# A minibinder against TsaE

A loop phenylalanine is the landmark of this site on TsaE, a tRNA threonylcarbamoyladenosine biosynthesis protein.

Target sequence: MDDAELRITADPQETAQLAADLARALTPGDVVLISGDLGAGKTTFVRGACRALGITGRVTSPTFTIVRRYEDGRVPVSHLDLYRLADGVDDAALLEDELSADRVAFIEWPSAGLGGLAEERIAARVHLEHLPGERRSVRIERRAA

Starting binder, 63 residues: QSERERIIQEFKAFLRRVNEYYDKKDAADDDDYDDDDDAADDADARKSLEMILYYKRKLKAAQ

This is the structural model for those sequences.
């Protein structure tokens, strides 16, 4: 097991800050896989990471658009939500440009159909779970240095 | 192959147009949890999803 961490966050701001801390280490070509149930904080996490990358524009869930691009930070970002691509087949081919080595990608609801994605590109796997109130359990498995 | 490559390029062009459309819509971030339930769920968003699924079917059929 690589650098794994479990954090309990008190509110959305703390969840976003945890993501900002992760984002400081991200470089072009890195992919972050983000899992969790509906409302667990996935997009809040992505927004926190994006702010740390210098992105100031709108960051909202791409559940129905599948892909959002954010180009105004220190590195181009692709924000993906694969929930509606149920079978995962051909996702890597269709999303090739979004997963290019010159971008950072945040993928909500990662699918098994990303089998063409090299493991060394996955900088972190993040899993969020609900706790009572605004608290969240955030598990982060980082790529070994 | 040429047919698969054509379908992939059409899909990529479609995604660019969808992204440009939604980039123009104003939305404010806030401090509340703002996950999947804040996604645009309107007729345009549902049509975009239908087209994306259409391209997936075409690509699968072209294998």
């Amino acid at each position: 097991m690589d650098d794994a961490e479990l954090r309990i966050t008190a509110d959305p701001q703390e969840t976003a800050q945890l993501a900002a801390d992760l984002a400081r280490a991200l470089t072009p070509g890195d992919v972050v896989l983000i899992s969790g149930d509906l409302g667990a904080g996935k997009t809040t996490f992505v927004r926190g990471a994006c702010r740390a990358l210098g992105i100031t524009g709108r960051v909202t869930s791409p559940t129905f658009t599948i892909v959002r691009r954010y180009e105004d930070g220190r590195v181009p970002v692709s924000h993906l939500d694969l929930y509606r691509l149920a079978d995962g087949v051909d996702d890597a081919a269709l999303l090739e440009d979004e997963l290019s080595a010159d971008r950072v990608a945040f993928i909500e609801w990662p699918s098994a159909g990303l089998g063409g994605l090299a493991e060394e590109r996955i900088a972190a796997r993040v899993h969020l779970e609900h706790l009572p109130g605004e608290r969240r359990s955030v598990r982060i498995e980082r790529r070994a240095a | 192959q040429s047919e698969r490559e054509r379908i992939i390029q059409e899909f990529k062009a479609f995604l660019r147009r969808v992204n440009e459309y939604y980039d123009k819509k104003d939305a404010a971030d806030d401090d509340d949890y703002d996950d999947d339930d804040d996604a645009a769920d309107d007729a345009d968003a549902r049509k975009s999803l239908e087209m994306i699924l259409y391209y997936k079917r075409k690509l699968k059929a072209a294998q």

All structures and binding effects here are computed, and none has been measured.

The binder's two helices are joined by an aspartate-rich loop. Its A39, D41, A45 and L49 surround that phenylalanine, target F64, while its R4, K12 and K56 pair with acidic target residues. Each mutant alters the incumbent, the best binder so far, and is compared with it.

## Mutant 1: D29A

Benchmarked against the incumbent, D29A ranks about equally for predicted binding and is not kept. The loop aspartate only grazes target R51, G57 and R58, and alanine still brushes R58, so the charge seems to contribute little in this design.

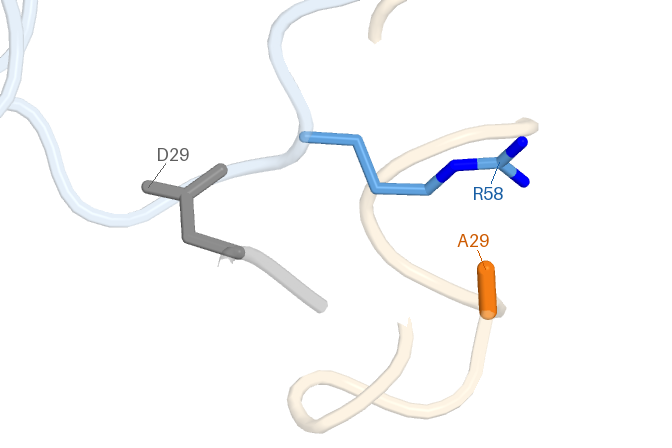
D29A beside target R58, with the old side chain gray, the new one orange and target residues blue. The close-ups each come from a single predicted structure, whose polar contacts are dashed; some don't hold up in repeat predictions, and the text doesn't count them.

## Mutant 2: D34Y and D35S

For D34Y with D35S, the prediction is a tie, so the incumbent stays. Both loop aspartates lie loosely near target T44. The tyrosine rests on target P12 and the serine makes a backbone hydrogen bond to T44, without evident benefit.

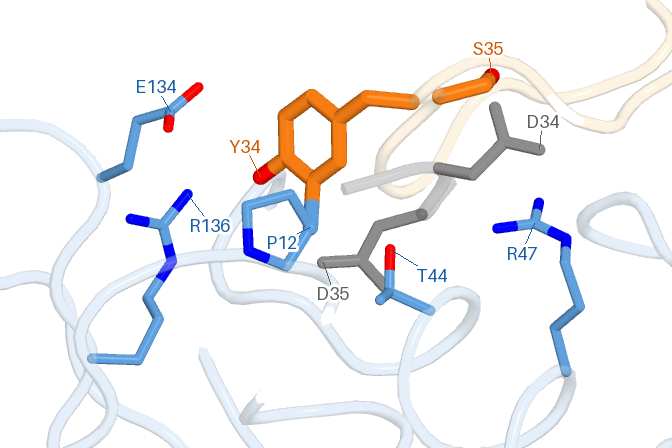
D34Y and D35S with target P12, T44, R47, E134 and R136.

## Mutant 3: Y22F

Y22F is roughly neutral for predicted affinity and is not adopted. This first-helix tyrosine lies against target T65. Its hydroxyl may be dispensable, though the mutant cannot be placed reliably enough to check.

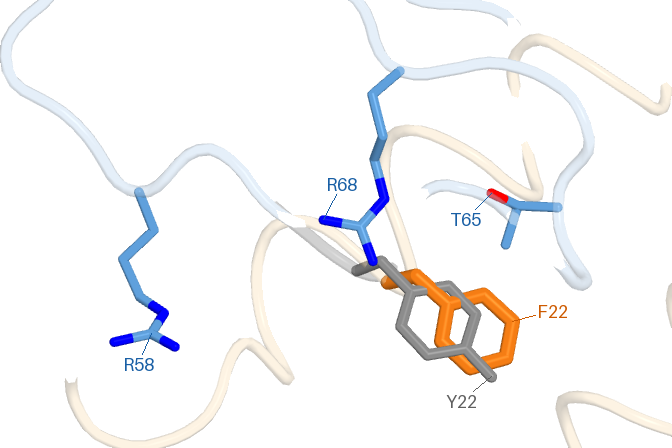
Y22F with target R58, T65 and R68.

## Mutant 4: D31G and Y33D

D31G with Y33D ranks level with the incumbent for modelled binding, and neither is kept. Neither loop position holds a steady target contact, before or after. The binder shifts, its N19 losing packing against target R68 and its A39 leaving target S61 and F64, at no apparent cost.

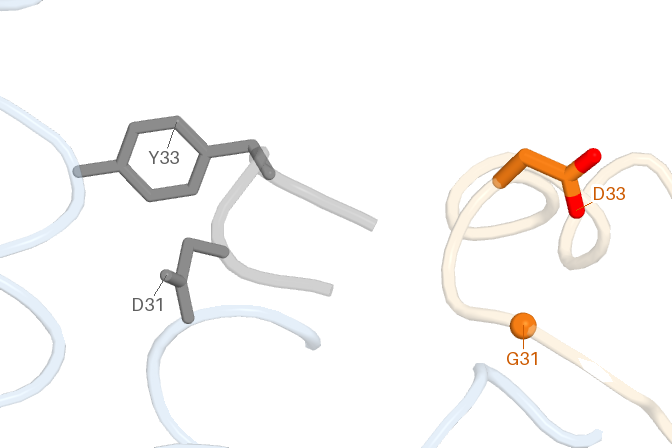
D31G and Y33D, with no target residue close enough to draw.

## Mutant 5: I8W and A40L

I8W with A40L comes out worse in predicted binding and is dropped. Binder I8, in the first helix, skims target A93 and L94, while loop residue A40 skims target F64. The larger side chains may not fit, but the pose is uncertain and neither can be singled out.

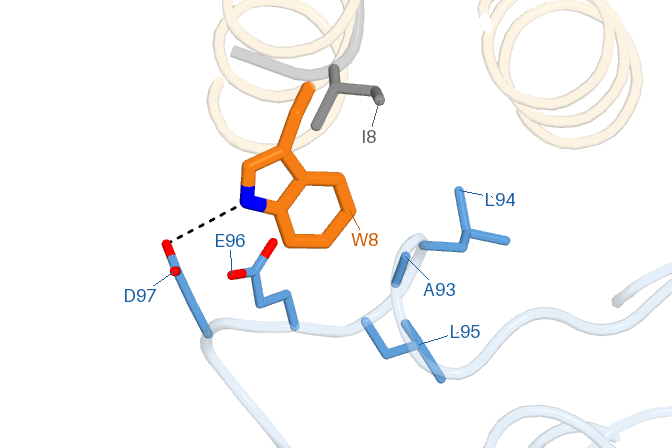
I8W with target A93, L94, L95, E96 and D97.

## Mutant 6: Y22F and Y33D

Combining Y22F and Y33D leaves expected affinity about the same, and the incumbent stands. Phenylalanine rests on target T65 as tyrosine does, suggesting that the ring supplies this contact. Binder position 33 still has no steady partner.

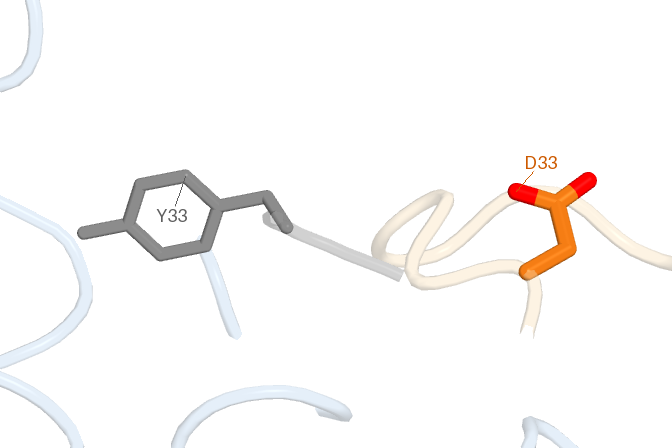
Y33D, with no target residue near enough to show.

## Mutant 7: D34N and D41E

Against the incumbent, D34N with D41E ranks about equally for computed binding and is set aside. Binder D34 lightly touches target T44 and R47, and D41 leans on target F64. One mutation removes a charge and the other lengthens a side chain, but their new contacts are unresolved.

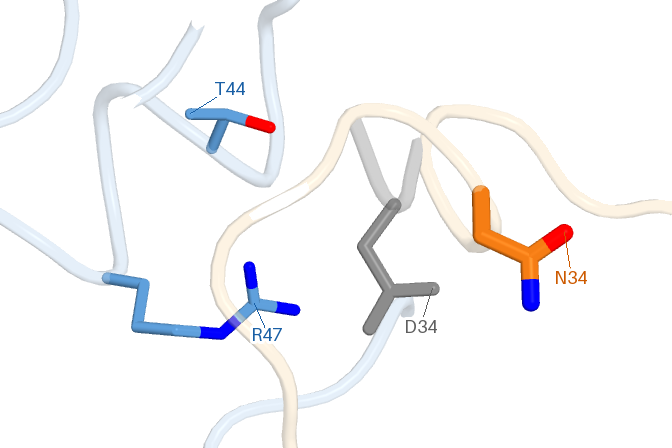
D34N with target T44 and R47.

## Mutant 8: A39E

A39E is predicted to bind better and becomes the incumbent. The loop alanine simply rests on target S61 and F64. Glutamate hydrogen-bonds to the backbone of target T63, F64 and T65 and to the T65 side chain, and forms a salt bridge with target R68. Its own backbone pairs with target S61. This target loop appears to act as a nest whose backbone NH groups suit a carboxylate.

The pose also shifts: binder D37 engages target T43, R47 and S61, while binder D23 loses its salt bridge with target R68.

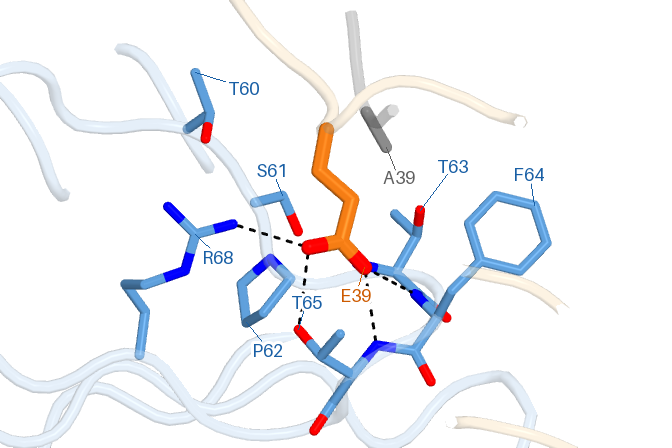
A39E with target T60 through T65 and R68.

## Mutant 9: Y33E and E39S

Y33E with E39S reduces predicted affinity and is discarded. Binder E33 gains contact with target R47, but S39 merely grazes target F64. The glutamate's hydrogen bonds and the binder's D37 contacts disappear, although D23 regains target R68. Serine is probably too short for the nest, but this pair alone cannot assign the loss.

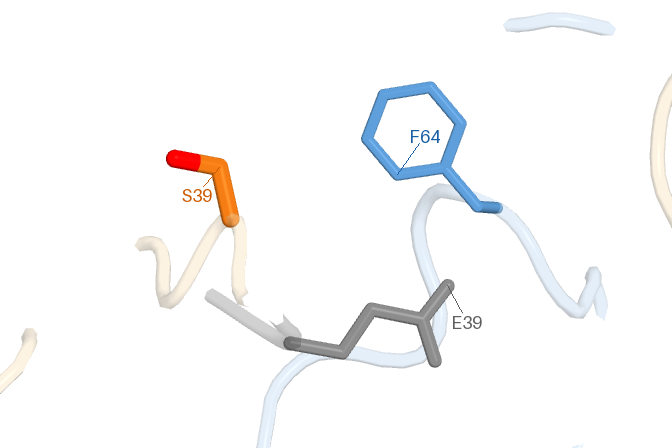
E39S beside target F64.

## Mutant 10: D37E and L49I

Benchmarked against the incumbent, D37E with L49I ranks far lower for predicted binding and is dropped. Binder D37 forms a salt bridge with target R47, and L49, in the second helix, sits against target F64 and R84. Both swaps are chemically conservative, and no reliable pose emerges to explain the drop.

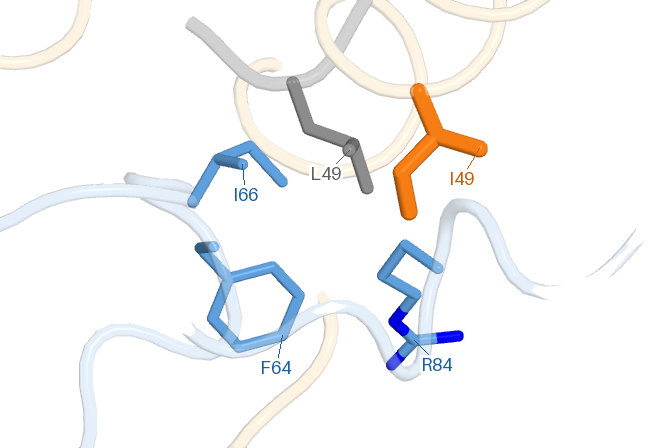
L49I with target F64, I66 and R84.

## Mutant 11: E39M

For E39M, computed binding is worse, so glutamate stays. Methionine has similar reach but no carboxylate, and presumably cannot replace the hydrogen bonds to target T63, F64 and T65. Its actual placement is uncertain.

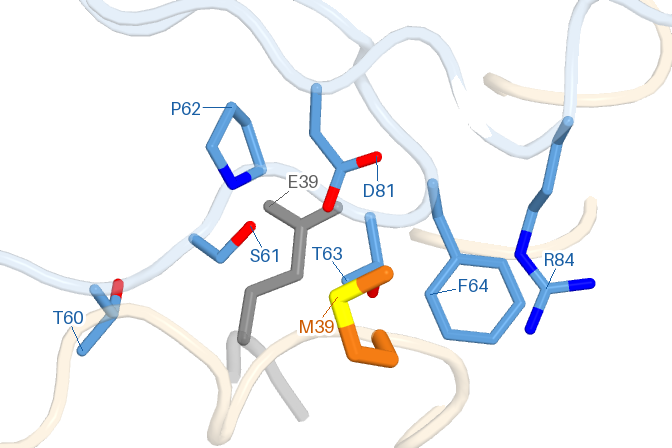
E39M with target T60 through F64, D81 and R84.

## Mutant 12: Y22Q and D41E

Y22Q with D41E sharply reduces expected affinity and is rejected. The original residues lie against target T65 and F64 respectively, and the mutant has no dependable pose. Mutant 7 tolerates D41E, which points toward the lost aromatic ring, though that comparison involves an earlier incumbent.

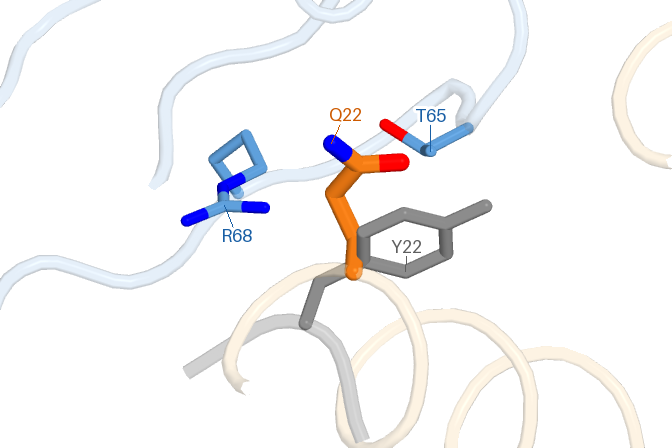
Y22Q with target T65 and R68.

## Mutant 13: L49I and L59F

L49I with L59F ranks below the incumbent for modelled binding and is not kept. Both leucines belong to the second helix, with L49 meeting target F64 and R84, and L59 meeting target D90 and L94. Either change of shape could disturb packing, but the new contacts are unknown.

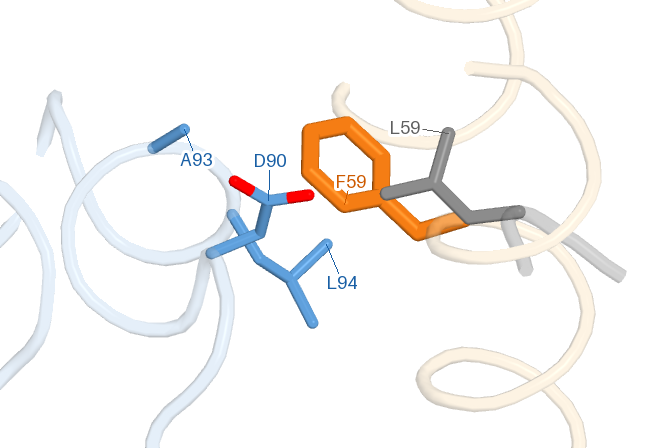
L59F with target D90, A93 and L94.

## Mutant 14: Y33E

Y33E alone comes out better in predicted binding and joins A39E in the incumbent. Tyrosine has no steady partner and glutamate only brushes target R58, so contacts explain little. Attraction to nearby target arginines is plausible. The result also implicates E39S in the loss of mutant 9.

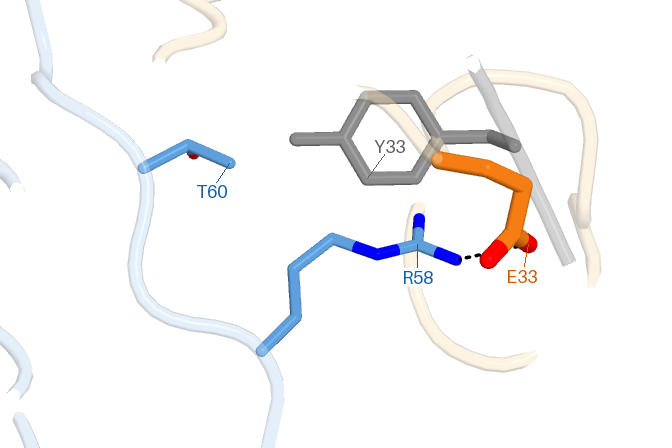
Y33E with target R58 and T60.

## Mutant 15: L49I

L49I alone greatly reduces predicted affinity, and leucine stays. Isoleucine branches closer to the backbone, which may spoil the fit against target F64 and R84 or destabilize the helix, though no trustworthy pose confirms either. This mutation could account for the losses in mutants 10 and 13, leaving the effects of D37E and L59F open.

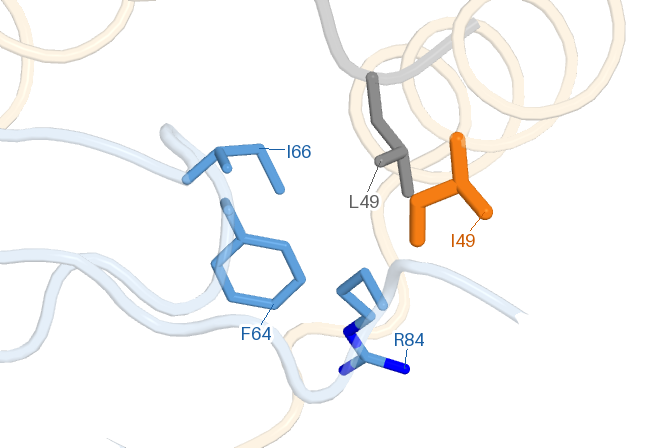
L49I beside target F64, I66 and R84.

## Mutant 16: R4K and K56R

R4K with K56R ranks about level with the incumbent for computed binding and is not adopted. Binder position 4 loses its salt bridge to target D90. Arginine at 56 retains the bridges to target D87 and D91 and adds packing around target L85 and L94, but loses a hydrogen bond to the target V89 backbone. Gains and losses may cancel.

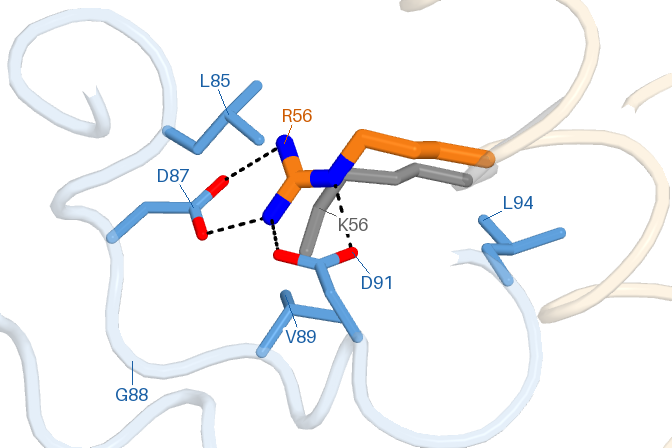
K56R with target L85, D87, G88, V89, D91 and L94.

## Mutant 17: E39A

For the reversion E39A, predicted binding is far worse, so glutamate remains. Alanine still touches target S61 and F64, but the hydrogen-bond network vanishes, along with the backbone bond from binder D37 to target S61. The glutamate appears to anchor its stretch of the binder loop.

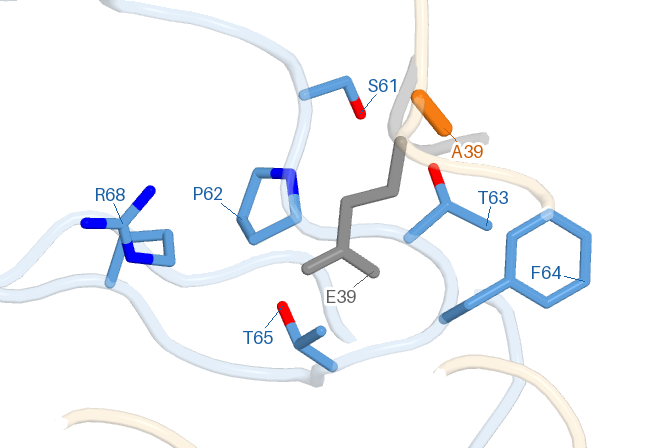
E39A with target S61 through T65 and R68.

## Mutant 18: D23S and D31G

D23S with D31G enhances predicted affinity, and both are carried forward. Binder D23 skims target R68 and R69, and serine skims only R69. D31 has no steady contact, whereas glycine brushes target R51, T56 and G57.

The clearer changes lie elsewhere. Binder Y22 gains target R68, and binder D26 and D29 engage target R58, while binder N19 loses hydrogen bonds to the target backbone. Glycine may let the loop settle closer, but D31G brings no evident gain in mutant 4, and neither mutation is tested alone.

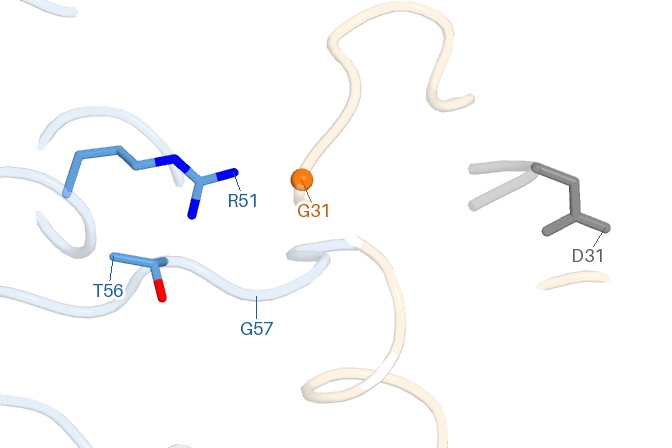
D31G with target R51, T56 and G57.

## The best design

The overall best carries D23S, D31G, Y33E and A39E. Its predicted binding ranks far above that of the start, and its modelled interface is moderately confident.

Final sequence: QSERERIIQEFKAFLRRVNEYYSKKDAADDGDEDDDDDEADDADARKSLEMILYYKRKLKAAQ

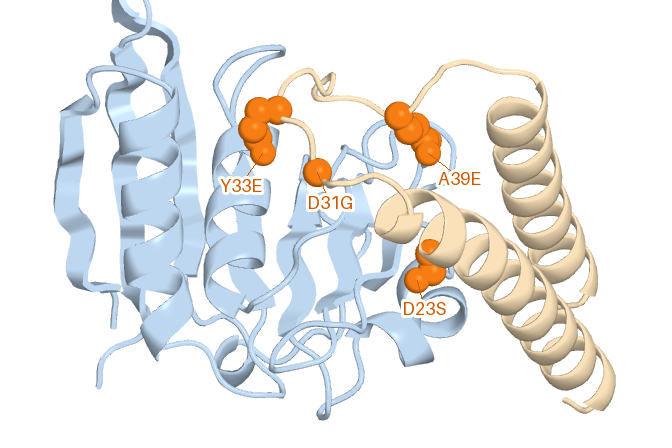
The final complex, with the target pale blue, the binder pale orange and side chains changed from the start as orange spheres.

## What TsaE wants from a binder

The predictions most clearly favor glutamate at binder position 39, reaching the backbone of target T63 through T65, and leucine at 49, against target F64, I66 and R84. An aromatic ring at binder position 22, over target T65, also seems preferred.

In the final model, acidic binder residues D26, D29, E33, D35 and D37 pair with target arginines. Basic binder residues R4, K12 and K56 meet the acidic stretch from target D87 to D97, and hydrophobic binder residues F11 and L59 cover target L94. Most of these contacts are not tested individually, and more acid is not always favored, since the best design sheds two aspartates.

The predictions argue against alanine, methionine and probably serine at binder position 39, and against isoleucine at 49. Paired mutations give weaker warnings against glutamine at 22 and added bulk at 8 and 40.